# A nanobody at an arginine-rich site on Wag31

A phenylalanine in a loop of Wag31, a cell wall synthesis protein from Pseudonocardiaceae, stands out in a site dominated by arginines and acidic side chains. This study follows a nanobody bound there through successive swaps, each step judged against the best design so far. All structures and effects on binding described here are computed, and none has been measured.

Target sequence: MTPEDVRDVTFSRALLSKNSYDEAAVDAFLDRIEATLRGEDTLTPDDVRAAYFPHPGVGRRGYTKDEVDEFLDKVMAALDAR

Starting nanobody: QVQLVESGGGLVQPRGSLRLSCAASGFTFSNYRMSWYRQAPGKEREMVSTIGASSGRTNYSDSVKGRFTISRDNAKNTVYLHMNSLKPEDTAVYYCNAGRYSDNPWGQGTQVTVSS

Computed backbone of the complex, before any changes:
């Protein structure tokens, strides 16, 4: 897991809002993960495990929940190995 | 309806400069991380630079770091790519994108050609 992997990751648009995460919340958290992998922030595996993302607001579909969760599992593993 | 329109490309000499613009509409621009990609003929589209929404954090691919600068103007719903010290290897169509959506439609892009 490199900072570039986090910079470049994309997600499909959720089909149903109940299966989605708010884009802004996810993007802000991923920016901190990227910074952490560069040594510029201090997120821990527990911070990633505890991360919470609301559903997007009305009229937006957001990122597919399962895809975000799958990526964050990889992030936790990478942070644990440090 | 999300629309992203790239402009500012052209033919330029090596070590020249260009400023690309991406005008955005159909969404709340200030909420979205913005990115620039490029695609040279016969190559895969690659990420060039990103700028965060609230954080303003910028990132660059190794191939452009130190030469390109991304910026945004939320009042104008526009993201920029300031390109300095251009090389023939920078020749590509440049695209912008909003958020991290794999399924966003790509715009027409803007061609940058650096003469060899």
């Amino acid at each position: 897991m490199t900072p570039e992997d986090v910079r470049d990751v994309t997600f499909s648009r959720a089909l149903l809002s109940k299966n989605s995460y708010d884009e802004a919340a996810v993007d802000a958290f991923l920016d901190r993960i990227e910074a952490t992998l560069r040594g510029e922030d201090t997120l821990t595996p527990d911070d990633v495990r505890a991360a919470y993302f609301p559903h997007p607001g009305v009229g937006r579909r957001g990122y597919t929940k399962d895809e975000v969760d799958e990526f964050l599992d990889k992030v936790m593993a990478a942070l644990d190995a440090r | 309806q999300v629309q992203l329109v790239e402009s500012g490309g052209g033919l330029v000499q090596p070590r020249g400069s260009l400023r690309l613009s991406c005008a955005a509409s159909g969404f709340t621009f200030s909420n979205y991380r913005m990115s620039w990609y490029r695609q040279a003929p016969g190559k895969e589209r690659e990420m060039v630079s990103t700028i965060g929404a609230s954080s303003g954090r910028t990132n660059y691919s190794d191939s452009v770091k130190g030469r390109f600068t991304i910026s945004r103007d939320n009042a104008k719903n526009t993201v920029y790519l300031h390109m300095n010290s251009l090389k023939p290897e920078d020749t590509a169509v440049y695209y912008c994108n909003a958020g991290r959506y794999s399924d966003n439609p790509w715009g027409q892009g803007t061609q940058v050609t650096v003469s060899s």

Numbering runs sequentially along each chain, without an antibody scheme. Swapped residues always belong to the nanobody.

At the start, the nanobody's CDR3 loop lies against target Phe11, Arg13 and Tyr63, while CDR1 and CDR2 face the acidic helix running from target Glu23 to Arg38.

## Asn31→Lys + Asn59→Asp

Asn31 in CDR1 grazes target Ala24, while Asn59 in CDR2 rests on target Arg7 and hydrogen-bonds to Glu34. With both swaps, the modelled interaction gets weaker. Lys31 remains peripheral. Asp59 forms salt bridges with target Arg7 and Arg38 but sits near Glu34, whose repulsion may offset them. Neither swap is tested alone.

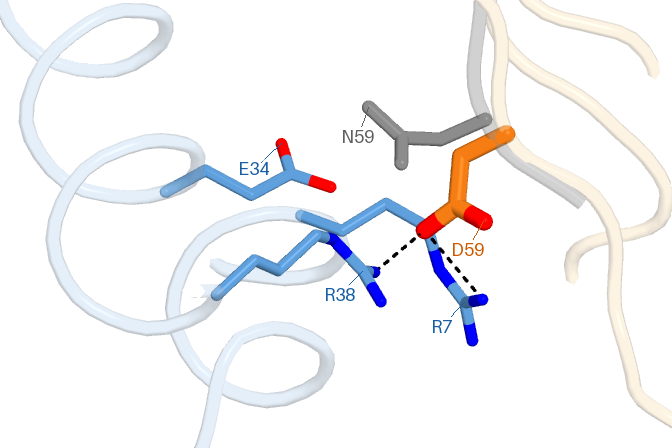
Asn59→Asp beside target Arg7, Glu34 and Arg38, with the old side chain gray, the new one orange and target residues blue. Throughout, dashed lines are the polar contacts of just the one model drawn; the text counts only contacts that most of the models share.

## Arg100→Lys + Ser102→Met

Arg100 in CDR3 hydrogen-bonds to the target backbone at Val6, Arg7 and Val9, packs against Phe11, Asp27, Leu30 and Tyr63, and forms salt bridges with Asp27 and Asp31. Its main chain, like that of Ser102, bonds to target Phe11. The result is a large predicted loss, with no reliable pose. Lysine keeps the charge but lacks arginine's flat, branched array of hydrogen-bond donors, a plausible cause, though Met102 may contribute.

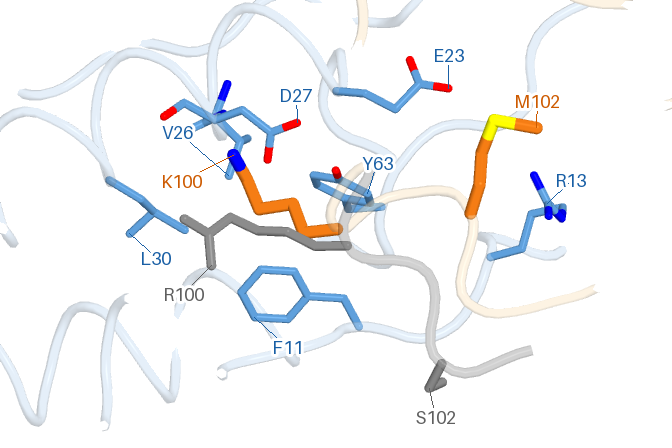
Arg100→Lys + Ser102→Met overlaid on the earlier pose, with target Phe11, Asp27 and Tyr63.

## Arg33→Phe

Arg33 in CDR1 hydrogen-bonds to the backbone of target Arg7, lies against Asp27 and pairs with Asp31. Phenylalanine is predicted to impair binding severely, and the complex cannot be placed with confidence. A nonpolar ring probably leaves these polar partners unsatisfied.

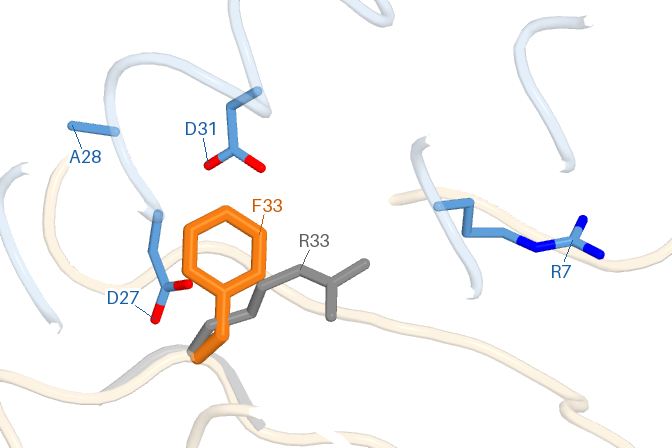
Arg33→Phe superimposed on the earlier pose, near target Arg7, Asp27 and Asp31.

## Arg33→Tyr

Tyrosine brings a hydroxyl to the place where Arg33 meets target Arg7, Asp27 and Asp31. This variant scores far below the starting design and has no dependable pose. A neutral donor apparently cannot stand in for a cation beside the aspartates.

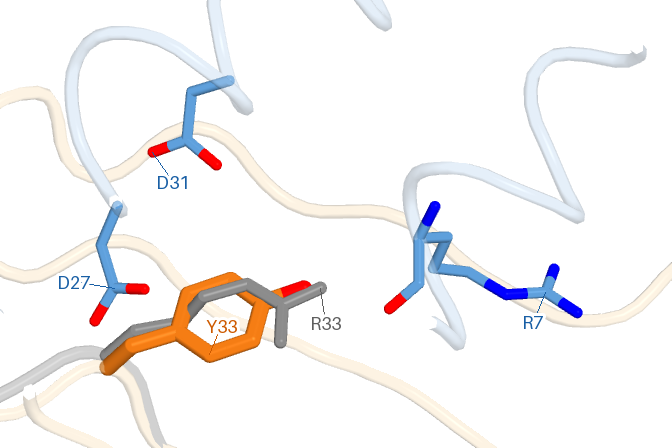
Arg33→Tyr set on the earlier pose, with target Arg7, Asp27 and Asp31.

## Arg33→Gly

Glycine removes the side chain that links target Arg7 to the acidic helix. The modelled interaction gets much weaker, leaving the pose uncertain. Since small and large replacements fare alike, the loss of arginine's contacts is a likelier explanation than crowding.

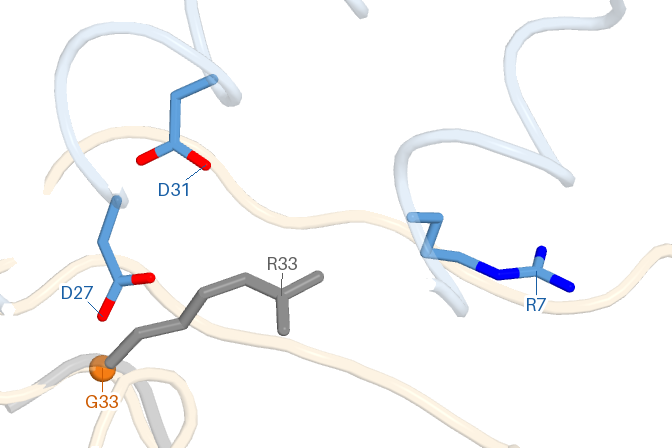
Arg33→Gly mapped onto the earlier pose, beside target Arg7, Asp27 and Asp31.

## Arg100→Leu

Leucine offers a hydrophobic side chain where Arg100 packs against target Phe11, Leu30 and Tyr63. The variant is expected to be a far weaker binder, and no convincing pose emerges. Packing alone seems insufficient where backbone carbonyls and carboxylates also need partners.

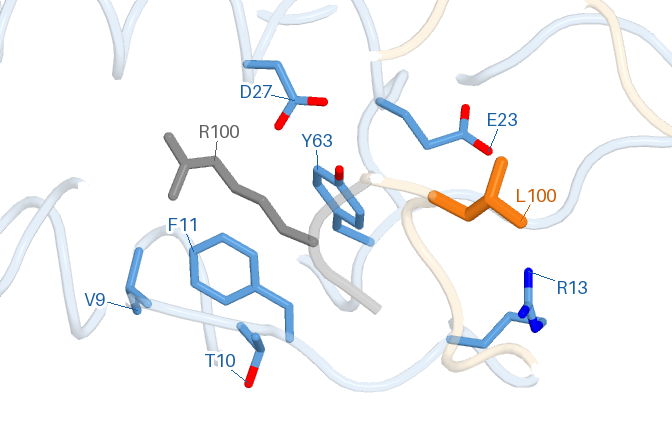
Arg100→Leu overlaid on the earlier pose, among target Val9, Phe11, Asp27 and Tyr63.

## Asn104→Asp

Asn104 in CDR3 hydrogen-bonds to target Arg13. Making it acidic brings a predicted loss. Asp104 does form salt bridges with target Arg13 and Arg61, and the nanobody's Ala98 and Tyr101 also reach Arg61, but its Tyr32 loses a hydrogen bond to target Glu23. The contacts do not clearly explain the result; the new ion pairs may fail to repay the cost of shedding water.

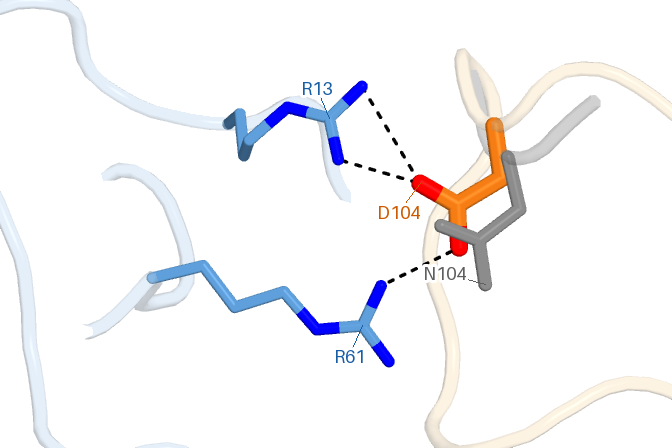
Asn104→Asp with target Arg13 and Arg61.

## Arg100→Asn

Asparagine puts a short amide where Arg100 stretches to the target backbone at Val6, Arg7 and Val9. The design scores far below the starting one, without a trustworthy pose. The amide can donate hydrogen bonds, but presumably lacks the necessary reach and charge.

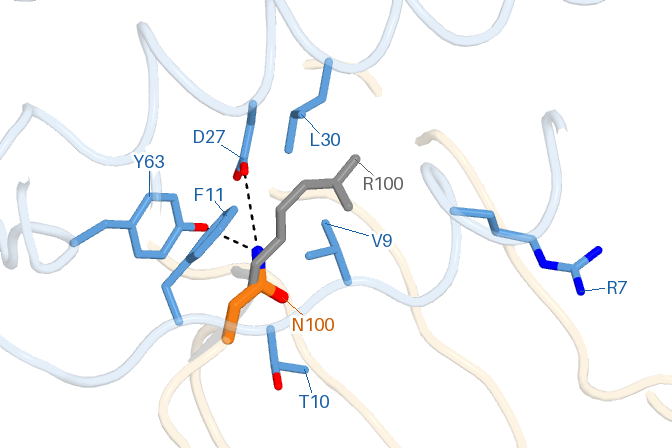
Arg100→Asn among target Arg7, Val9, Phe11 and Asp27.

## Arg100→Tyr

An aromatic ring now replaces the arginine lying against target Phe11 and Tyr63. A steep predicted loss follows, and the pose is unresolved. Tyrosine is long and partly polar, yet its rigid, neutral ring is unlikely to reproduce the bonds to the target's backbone and aspartates.

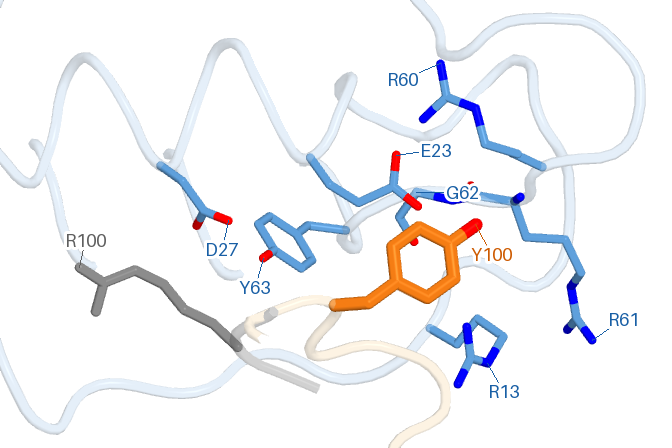
Arg100→Tyr superimposed on the earlier pose, with target Glu23, Asp27 and Tyr63.

## Tyr32→Pro

Tyr32 in CDR1 packs against target Glu23 and hydrogen-bonds to it. With proline, the modelled interaction gets much stronger, and this becomes the best design so far.

Pro32 only brushes Glu23. Elsewhere, the nanobody's Ala98 gains a backbone hydrogen bond to target Arg61, and Tyr101 packs against that arginine. Nanobody Ser102 gives up a bond to target Phe11, and Arg57 approaches target Arg38. The Arg61 contacts also appeared with Asn104→Asp, so they cannot be the whole explanation. Proline may stiffen CDR1 or give the neighboring CDR3 room to settle.

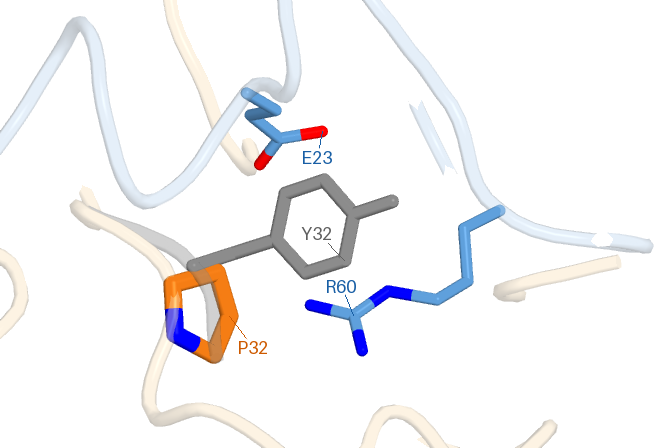
Tyr32→Pro near target Glu23 and Arg60.

## Arg100→Glu

In the Pro32 design, Arg100 retains its backbone bonds, its packing and its salt bridge with target Asp27. Reversing its charge is predicted to impair binding greatly, and no credible pose is found. Glutamate would probably repel Asp27 and has no side-chain donor for the carbonyls.

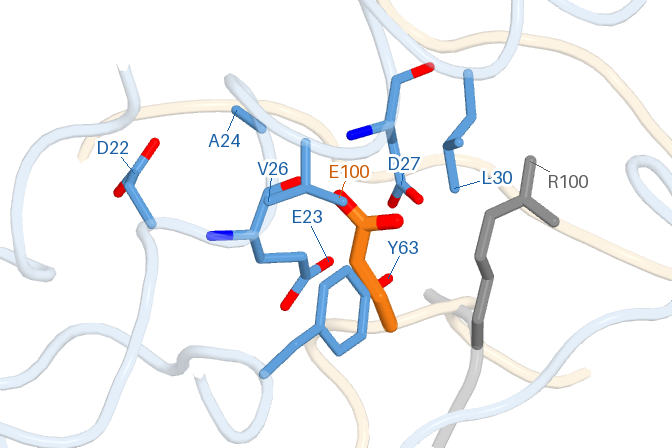
Arg100→Glu set on the earlier pose, near target Glu23, Asp27 and Leu30.

## Arg57→Tyr

Arg57 in CDR2 now sits close to the like charge of target Arg38. The tyrosine variant scores below the best design so far. This is despite Tyr57 packing against target Asp31, Glu34 and Ala35 and hydrogen-bonding to Glu40. The nanobody's Lys65 comes near Arg38, so repulsion may persist, and a positive charge may suit this largely acidic stretch better.

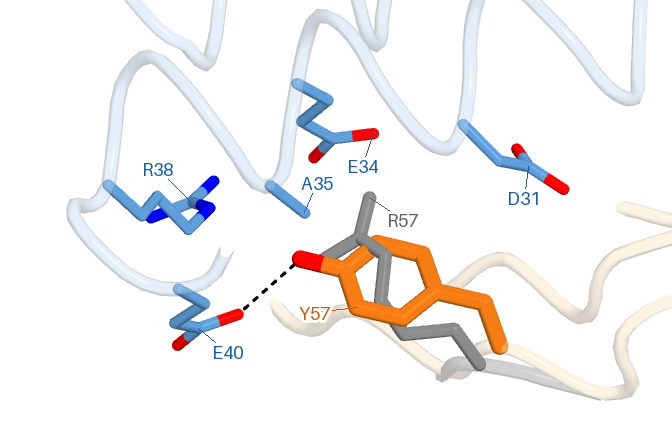
Arg57→Tyr with target Asp31, Glu34, Ala35, Arg38 and Glu40.

## Ala98→Pro + Tyr101→Asn

In CDR3, the backbone of Ala98 bonds to target Arg61. Tyr101 packs against target Arg13, Glu23, Arg61, Gly62 and Tyr63, hydrogen-bonding to Glu23 and the Gly62 backbone. Together the swaps give a large predicted loss. Pro98 makes no lasting contact, while Asn101 bonds to Arg13 and Glu23 and touches Tyr63. Both positions let go of Arg61. Proline may also distort the loop, but the two effects cannot be separated.

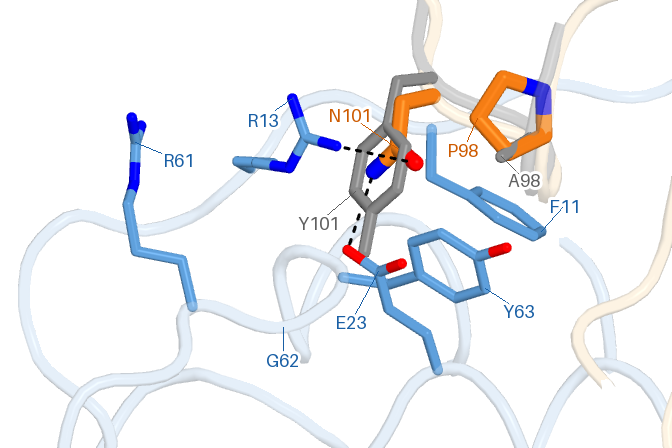
Ala98→Pro + Tyr101→Asn, with target Arg13, Glu23, Arg61 and Tyr63.

## Tyr101→Ala

Alanine strips away the ring with which Tyr101 reaches from target Arg13 to Glu23 and Tyr63. Predicted binding is essentially unchanged, and the swap is not kept. Ala101 touches only Arg13. Nanobody Ala98 loses its bond to target Arg61, but Asp103 forms a salt bridge there and Ser102 regains its bond to target Phe11, perhaps compensating. The ring appears dispensable, which casts suspicion on Pro98 in the previous step without clearing Asn101.

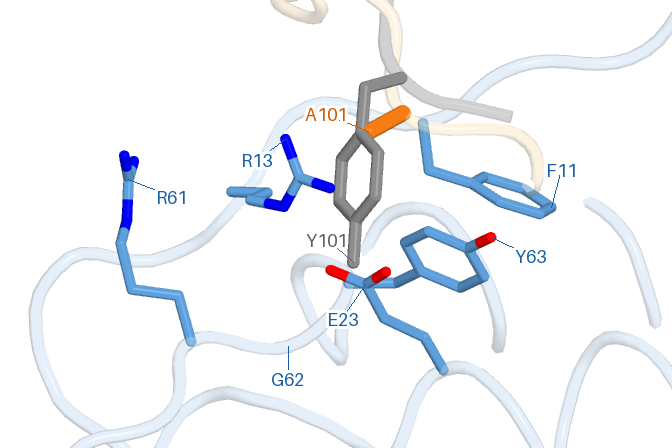
Tyr101→Ala among target Arg13, Glu23, Arg61 and Tyr63.

## Asn59→Asp + Arg100→Met

Asn59 touches target Arg7 and now hydrogen-bonds to both Glu34 and Arg38, while Arg100 bridges the Phe11 loop and Asp27. This variant is expected to be a much weaker binder, and its pose is indeterminate. Methionine is long and flexible but lacks charge and donors. Earlier swaps at position 100 make it the likelier cause, though Asp59 may add to the loss.

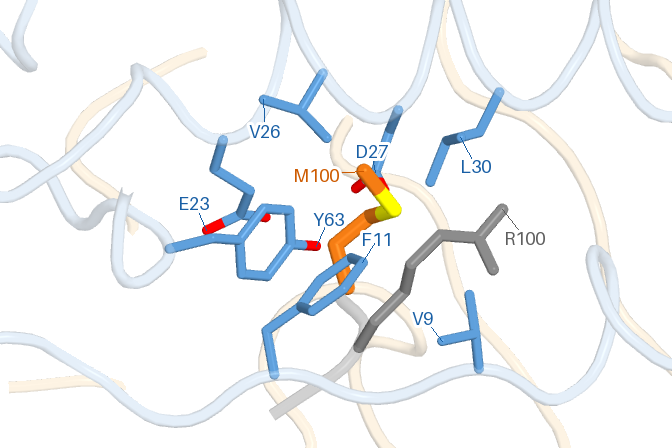
Arg100→Met mapped onto the earlier pose, with target Val9, Phe11, Asp27 and Leu30.

## Tyr101→Leu + Ser102→Asn

Tyr101 spans target Arg13, Glu23 and Arg61 through Tyr63, and Ser102 bonds to the target backbone at Phe11 and Ser12. The pair is predicted to improve binding and is carried forward alongside Pro32.

Leu101 packs against target Arg13, Arg61 and Tyr63. Asn102 keeps the main-chain bond to Phe11 and packs against Phe11 and Ser12. The nanobody's Val2 and Asn104 also engage target Arg61, and its Phe29 meets target Ala24. Leucine may suit the hydrocarbon stems of the arginines while letting the loops settle closer, but neither swap can take the credit alone.

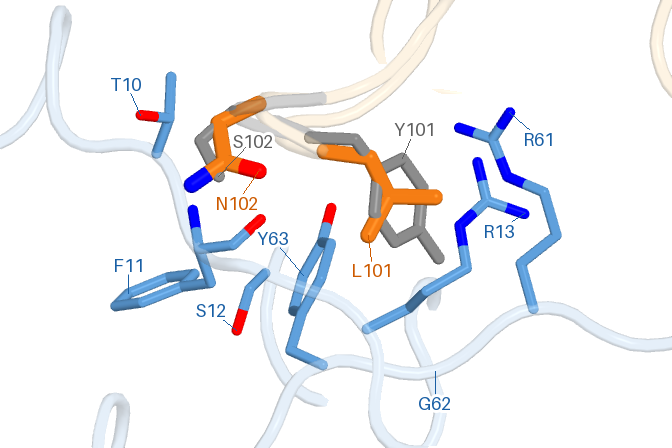
Tyr101→Leu + Ser102→Asn, with target Phe11, Ser12, Arg13, Arg61 and Tyr63.

## Arg33→Tyr + Asp103→Arg

Arg33 still contacts target Arg7 and Asp27, and Asp103 in CDR3 forms a salt bridge with target Arg13. The modelled interaction gets far weaker, and the nanobody adopts a different pose. Tyr33 now meets target Pro45, Arg49 and Met76, while Arg103 pairs with Asp73. Losing Arg33 and setting a positive charge against Arg13 could each disfavor the original site.

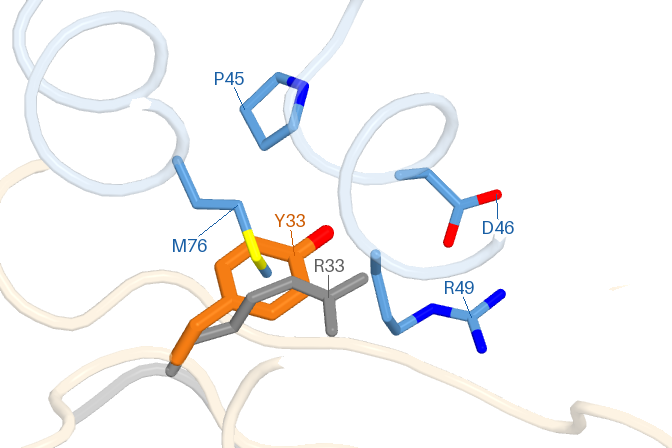
Arg33→Tyr with the old binder laid onto the new pose, near target Pro45, Arg49 and Met76.

## Gly99→Phe

Gly99 in CDR3 makes only glancing contact with target Glu23, Asp27, Arg61 and Tyr63. Phenylalanine scores far below the best design so far, with no settled pose. There is probably too little room for a ring, or the loop needs glycine's flexibility to position Arg100.

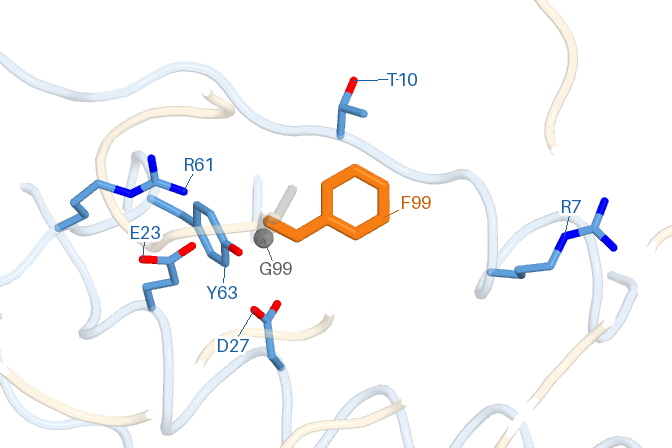
Gly99→Phe overlaid on the earlier pose, among target Glu23, Asp27, Arg61 and Tyr63.

## Thr28→Met + Asn102→Ile

Thr28 in CDR1 makes a backbone hydrogen bond to target Arg60, and Asn102 lies along target Phe11 and Ser12. The outcome is a large predicted loss. Ile102 preserves the contacts of Asn102, but Met28 has no steady partner. Nanobody Val2 and Phe29 also leave target Arg61 and Ala24, and Asp103 loses its salt bridge with target Arg13. The interface seems to loosen at both edges, and either swap could be responsible.

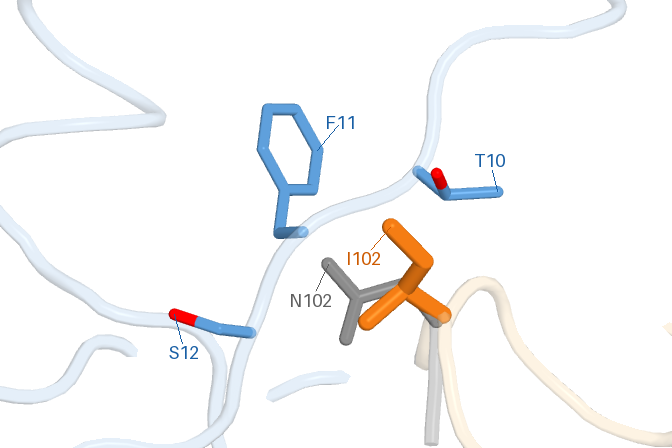
Asn102→Ile beside target Thr10, Phe11 and Ser12.

## The resulting design

The best design overall carries Tyr32→Pro + Tyr101→Leu + Ser102→Asn. It is expected to be a far stronger binder than the starting nanobody, and its interface is predicted with confidence.

Final sequence: QVQLVESGGGLVQPRGSLRLSCAASGFTFSNPRMSWYRQAPGKEREMVSTIGASSGRTNYSDSVKGRFTISRDNAKNTVYLHMNSLKPEDTAVYYCNAGRLNDNPWGQGTQVTVSS

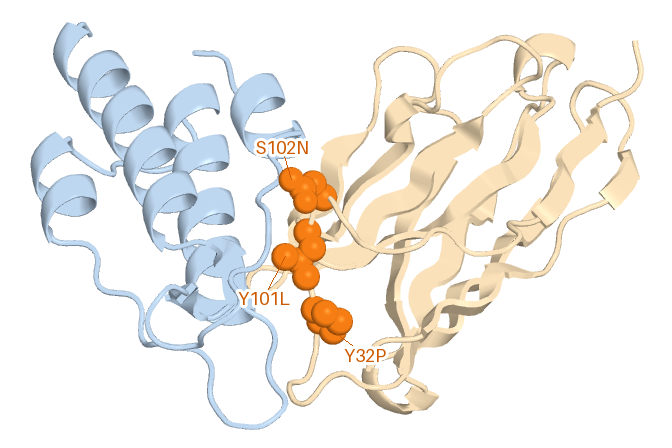
The final complex, with the target pale blue, the nanobody pale orange and the changed side chains as orange spheres.

## What this target asks of a binder

The predictions favor two arginine anchors. Nanobody Arg100 joins the target's backbone, Phe11 pocket and Asp27, while Arg33 links the backbone of target Arg7 to the acidic helix. Every variant replacing either one shows a large predicted loss.

Around these anchors, the models favor proline at nanobody position 32, glycine at 99, and leucine at 101 together with asparagine at 102, whose main chain pairs with target Phe11. Nanobody Asp103 complements target Arg13, and Thr28 and Ala98 offer backbone bonds to target Arg60 and Arg61, although these positions are tested only in paired swaps. Arg57 is preferred to tyrosine, and the neutral amides at 59 and 104 are retained.

The predictions argue against bulk at position 99, against proline at 98 combined with asparagine at 101, and against adding acids merely because a target arginine is nearby. On this mixed-charge surface, extra salt bridges or packing do not by themselves make the modelled interaction stronger.